Q: The target is 5-formyltetrahydrofolate cyclo-ligase from Hyphomicrobiales incertae sedis: MKIALRSALPDAEAAAAATAAAAHAIQLLGDVKGKTVSLYMPIKGELDPAPLAVKLRTAGAIAALPRVTAGDEPMAFRAWLAGDPLDKGFGGIREPAASAPEVVPDIVLVPLAAFDRRGFRIGYGKGHFDRTLGPLARGQRPFLLGYAYALQEVEEVPRELHDVPLDAVVTETEIIHCNPARDGV

The starting minibinder has 64 residues: QSRAELIEVYREAMNEFLRGNRDKEAFADFLAFMDKVLEEDPNLTAETFRRKIDEYVAEFRARQ

Structure prediction before any mutation:
Amino acid sequence: MKIALRSALPDAEAAAAATAAAAHAIQLLGDVKGKTVSLYMPIKGELDPAPLAVKLRTAGAIAALPRVTAGDEPMAFRAWLAGDPLDKGFGGIREPAASAPEVVPDIVLVPLAAFDRRGFRIGYGKGHFDRTLGPLARGQRPFLLGYAYALQEVEEVPRELHDVPLDAVVTETEIIHCNPARDGV
Amino acid sequence: QSRAELIEVYREAMNEFLRGNRDKEAFADFLAFMDKVLEEDPNLTAETFRRKIDEYVAEFRARQ
């Protein structure tokens, strides 16, 4: 996996950023009791959502993780309790067992390589999230939360037809409420 | 060289690359290059980082 400057961060700095971003996310999301929140298993260099997972579970949310499905189909989301076993999935990324209950998320944390303030993002490689977010948004759209280091912000992501914008991005330094609809500002 | 200066070089490079290139795979390769430069040179200066980035981009464009 090819990773930005974030992979060179000292462990203590990365941990502090993860803690700060978790606080911003909780502030943004408000009351999450009973809501299903899809997290992700970070690859090297991604902002680690583990501190947020702890806060969400304490607040009574249901944690979920995506699981890669067959072919080019959208990923499924499955419930994930603390300590549940994880399979080694596509590209070596840990994922919930196929037997774990499938859920429909209310909130989806979306990892990314780069984002802009309009809520458009560049993801990694194989497009699993891209194929998942379109169908998900056409159904009962969840809150789409980009979860990233501040340094991953760019001025403008090249936009493609049918790109699904994020609703917000949280970083270690701020909460960004995204506004894609009006002139790209 | 301060880490803040290296971060700014990195962010500027991301923005310039994206203005000139819409290929997500090429962007991921560019990020990997910049990360490798940072990991391999603990004494990297912003000036040297900019120079290595410029060389990479020139080589990338020559192959297009």

Where does it sit?

A: Two binder helices meet the target's N-terminal stretch around L5 and a nonpolar patch formed by target I122, V154 and P158. All structures and outcomes here come from computed predictions, not measurements. Each candidate is compared with its parent, the best design so far.

Q: Is R to W at position 11, with K to N at 24, an upgrade?

A: No, it's a predicted downgrade. In the parent, R11 hydrogen-bonds to the target's A150 backbone and K24 rests on target I122. The candidate cannot be placed reliably, so its contacts offer no explanation.

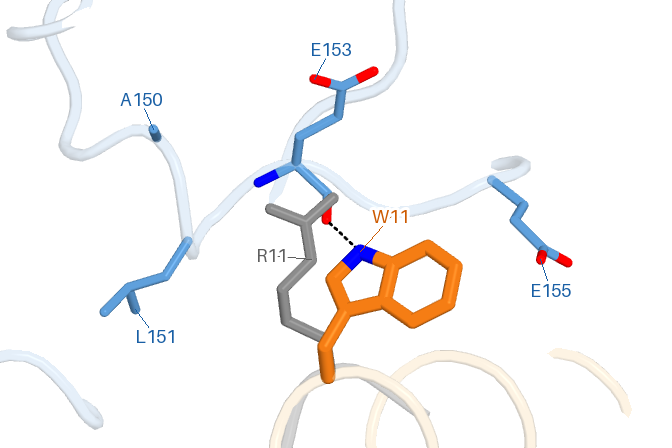
R to W at position 11, old side chain gray and new orange, with target A150, L151 and E153 in blue. These views use one predicted model apiece and draw its polar contacts as dashes; the discussion ignores those that don't recur across predictions.

Q: Are M to H at position 14, D to H at 35 and E to N at 39 likely to make the binder stickier?

A: No, it's predicted to be less sticky. H14 keeps target V154 and adds a hydrogen bond to the E153 backbone. H35 bonds to the backbone of target I3 instead of A4 and L5, while N39 touches target S7 without the former hydrogen bond. Removing the acidic side chains may outweigh the gains.

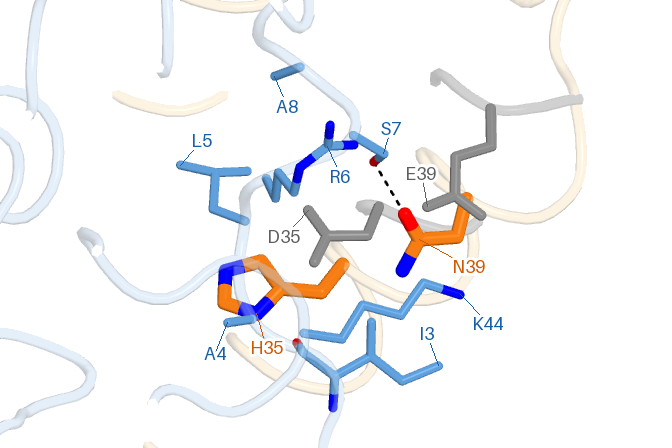
D to H at position 35 and E to N at 39, beside target I3 through A8.

Q: Is R to F at position 11, with E to D at 39, harmful or helpful?

A: Very harmful, by prediction. The substitutions replace the residues bonding to target A150 and S7, but no dependable binding arrangement emerges, and neither can be blamed alone.

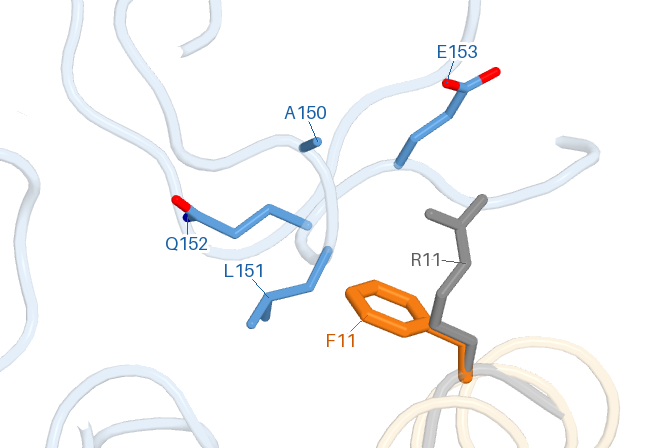
R to F at position 11, overlaid on the parent's pose near target A150 and L151.

Q: How does R to N at position 11, with R to Y at 22, compare?

A: It's expected to underperform the parent. The arginines meeting target A150 and P158 are gone, and placement is again too uncertain to interpret.

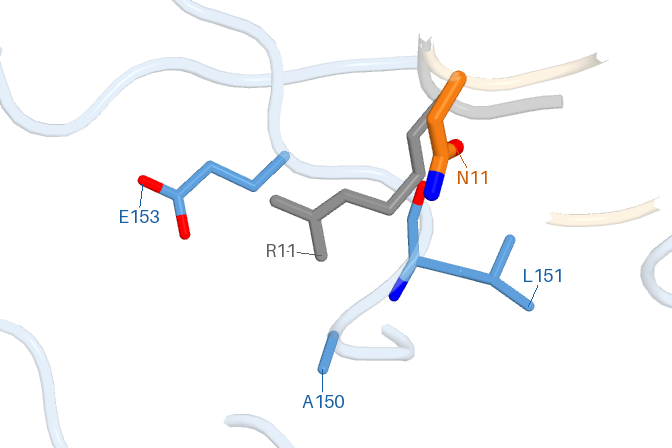
R to N at position 11, near target A150, L151 and E153.

Q: Is Y to W at position 10, with D to V at 35, an upgrade?

A: No, a predicted sideways move, so the parent stays. W10 still lies against target L5 and V35 against target A4, but their hydrogen bonds to that backbone disappear. Those bonds seem dispensable or compensated.

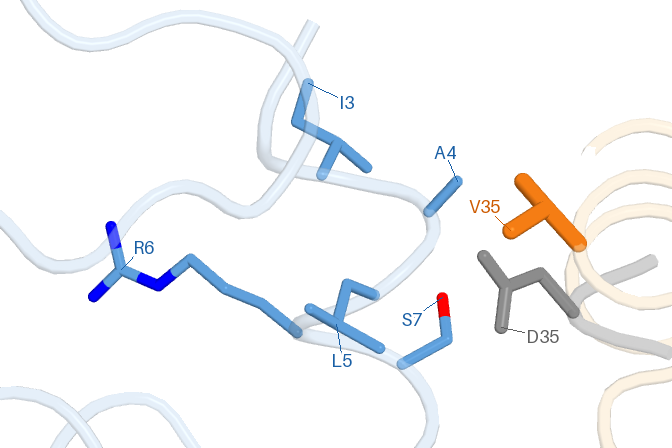
D to V at position 35, beside target A4 and L5.

Q: Should R to K at position 11, with D to E at 35, make it stickier?

A: Yes, it's predicted to be stickier, and becomes the parent. K11 trades the bond to target A150 for contact with L151. The longer E35 keeps its bond to target L5, drops the one to A4 and bonds to S7 through its own backbone. Unlike the earlier replacements at 11, lysine preserves a long, positive side chain, which may matter.

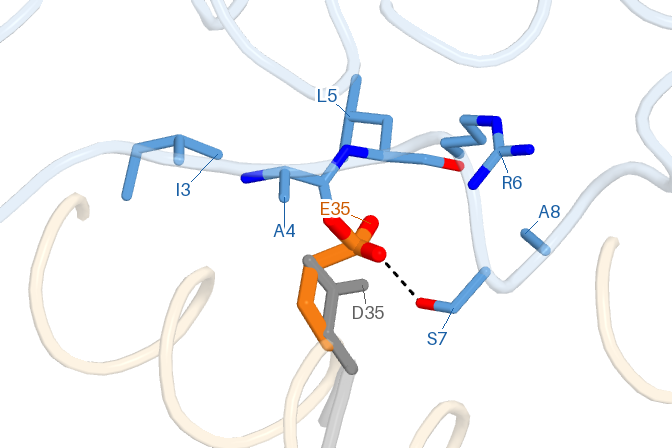
D to E at position 35, beside target A4, L5 and S7.

Q: Does L to M at position 18, with E to V at 35, harm or help?

A: Neither; it's modelled as roughly neutral and isn't kept. M18 leaves target I122 but adds E156 and V157, plausibly a fair exchange for a flexible nonpolar chain. V35 gives up the target's N-terminal stretch for G45.

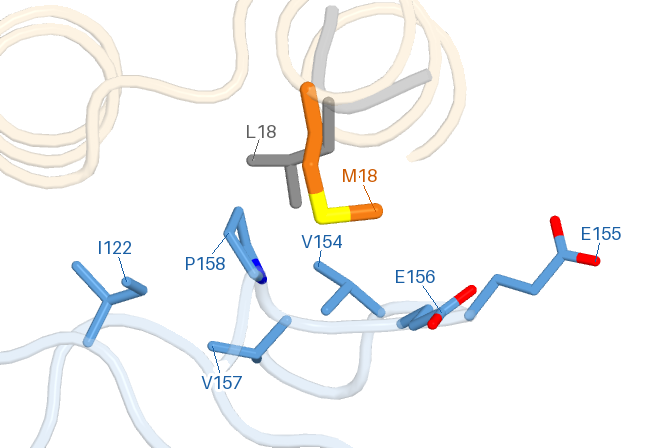
L to M at position 18, near target I122, V154 and P158.

Q: How does V to T at position 9 fare?

A: It's expected to match the parent, which stays. Neither side chain consistently reaches the target, so the added hydroxyl presumably has little to offer.

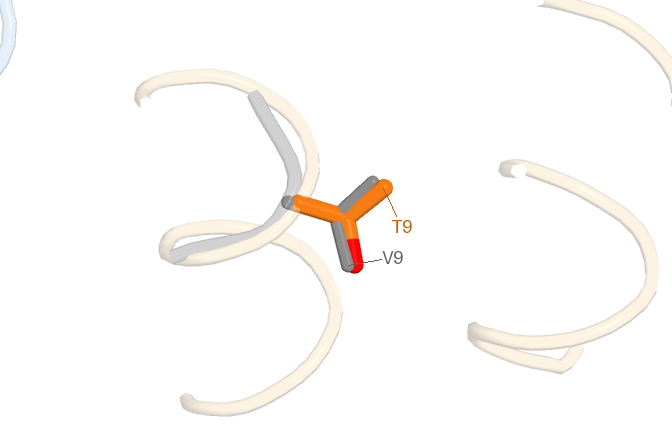
V to T at position 9, with no target residue close enough to draw.

Q: Are I to V at position 7, N to R at 15 and E to A at 39 an upgrade?

A: No, a predicted downgrade. The binder shifts, and V7 meets target L5 where isoleucine grazed L151. R15 loses asparagine's hold on target V154 and the E155 backbone. A39, short and uncharged, loses target S7 and a salt bridge to K44. Either loss could contribute.

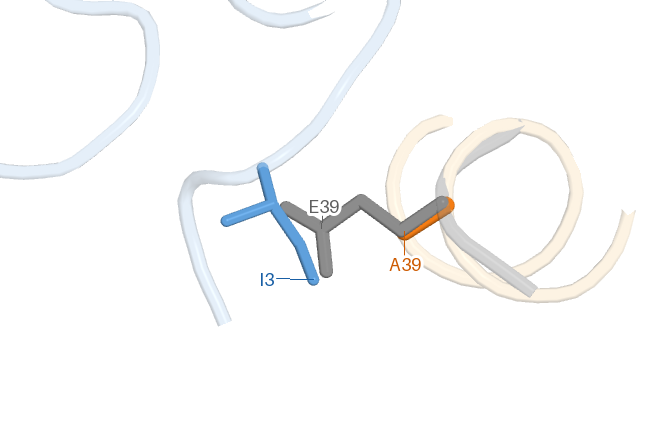
E to A at position 39 near target I3, with the parent overlaid on the new pose.

Q: Would F to S at position 27, with A to G at 32, be stickier?

A: No, the prediction is less sticky. F27 covers target A114 and I122, whereas small, polar serine only brushes I122. G32 loses a faint contact with target I3, and glycine may also loosen the helix.

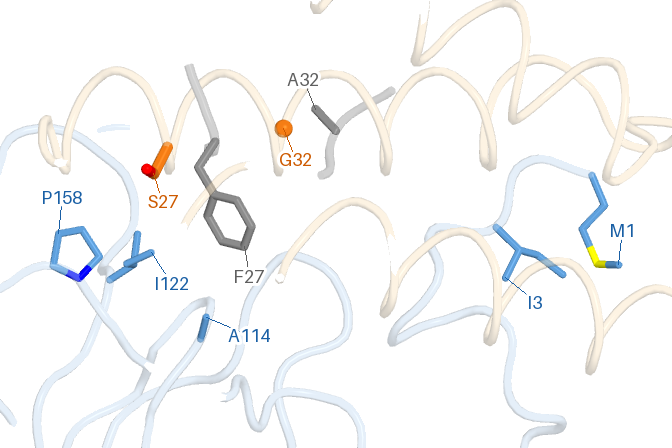
F to S at position 27 and A to G at 32, with target I3, A114 and I122.

Q: Are E to R at position 8, K to R at 24 and A to Q at 28 harmful or helpful?

A: Helpful in the prediction, and all carry forward. Position 8 stays off the interface. R24 preserves lysine's contacts with target I122, the P158 backbone and acidic D163. Q28 hydrogen-bonds to the target's G123 backbone, which alanine cannot do with its side chain; this is a plausible but unisolated source of the gain.

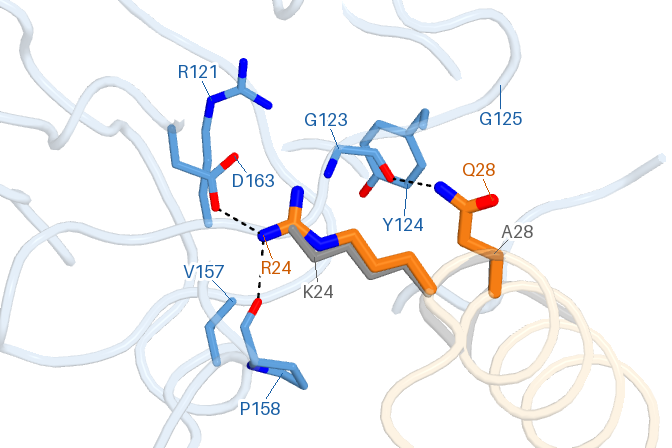
K to R at position 24 and A to Q at 28, near target G123, P158 and D163.

Q: How does F to I at position 27 compare?

A: It's expected to underperform. I27 keeps target I122 but exchanges A114 for P158, and binder R24 slips off I122. As with serine, the smaller side chain apparently cannot replace the broad ring.

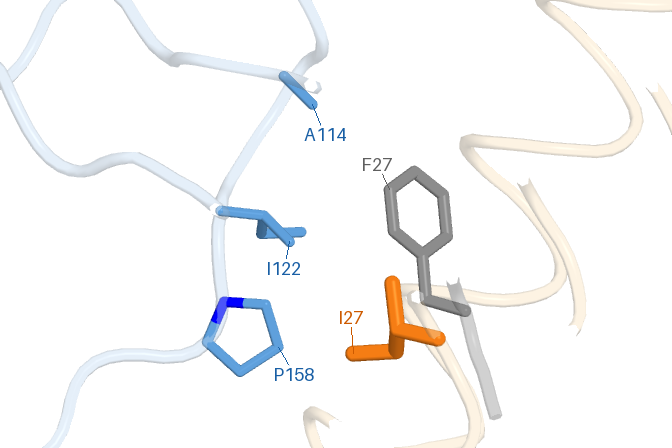
F to I at position 27, among target A114, I122 and P158.

Q: Is Q to L at position 28, with E to D at 40, an upgrade?

A: Yes, a predicted upgrade, and the new parent. L28 swaps the bond to target G123 for contact with I122 and Y124, whose side chains suit a nonpolar partner. Position 40 makes no lasting contact either way, so leucine is the likelier cause, though untested alone.

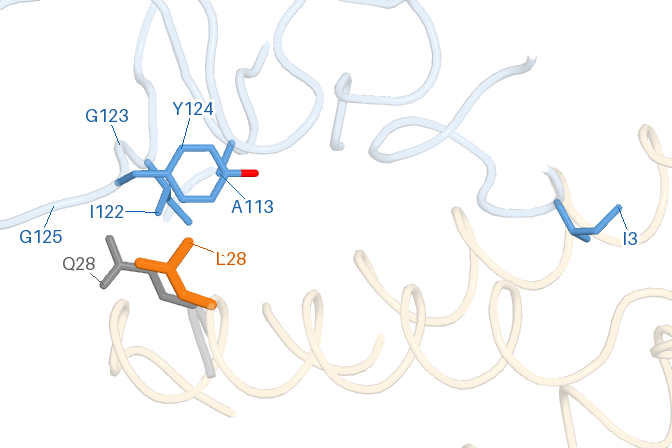
Q to L at position 28, near target I122, G123 and Y124.

Q: Is L to F at position 6 likely to make it stickier?

A: Yes, it's predicted to be stickier, and is kept. Leucine only grazes target L5, while the larger ring settles against target I3. Binder R3, I7 and E39 also gain contacts with target L5, L151 and K2 respectively, suggesting a snugger fit around the target's N-terminus.

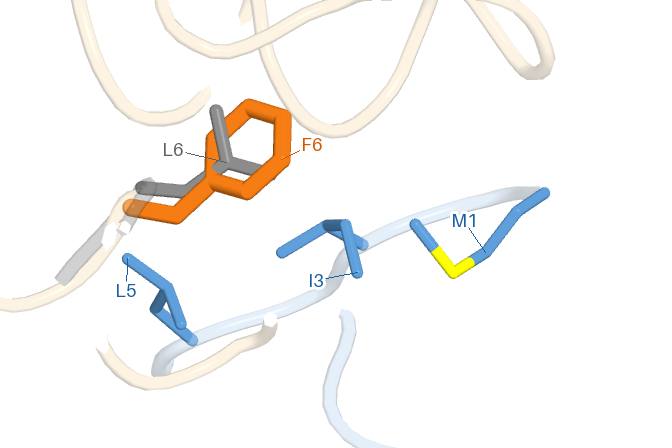
L to F at position 6, beside target M1, I3 and L5.

Q: Is I to V at position 7, with L to Q at 18, harmful or helpful?

A: It's predicted to be very harmful. The shorter V7 scarcely reaches target L5 and L151, where isoleucine sits closely. Q18 loses target V154 and only skims I122 and P158. Since methionine appears tolerated at 18, polarity may be the trouble, but both substitutions could contribute.

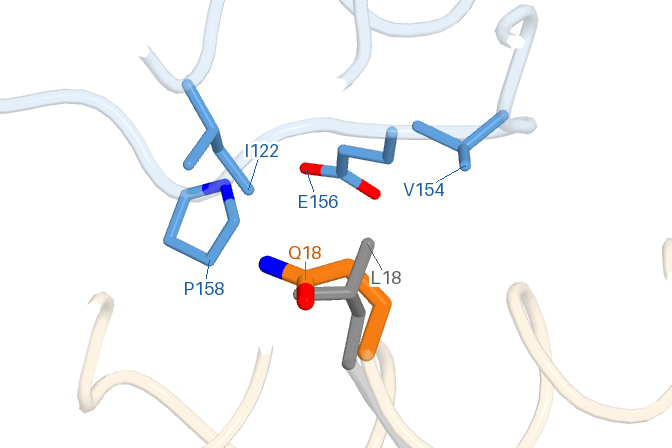
L to Q at position 18, near target I122, V154 and P158.

Q: Which design comes out best?

A: The one carrying F6, R8, K11, R24, L28, E35 and D40, predicted to be far better than the start, with a confidently modelled interface: QSRAEFIRVYKEAMNEFLRGNRDREAFLDFLAFMEKVLEDDPNLTAETFRRKIDEYVAEFRARQ

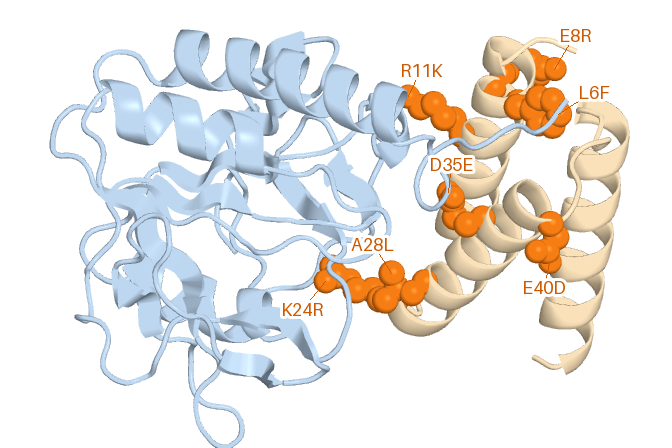
The final complex, target pale blue and binder pale orange, with side chains changed from the start as orange spheres.

Q: What does this target want from a binder?

A: The predictions favor substantial nonpolar side chains in two areas. Binder F6, I7, Y10 and L38 gather around target I3, L5 and L151, while binder M14, L18, F27 and L28 cover target A114, I122, Y124, V154 and P158. Phenylalanine at 6 and 27 has the clearest support, from single substitutions.

Around these, they favor a long, positive side chain at 11, another at 24 facing target E160 and D163, asparagine at 15 for the target's E155 backbone, and glutamate at 39 facing target K44. Position 35 seems more forgiving.

They disfavor shrinking 27 and, less certainly because the substitutions come in groups, shortening 7, making 18 polar, removing the charge at 11, or replacing binder N15 or E39.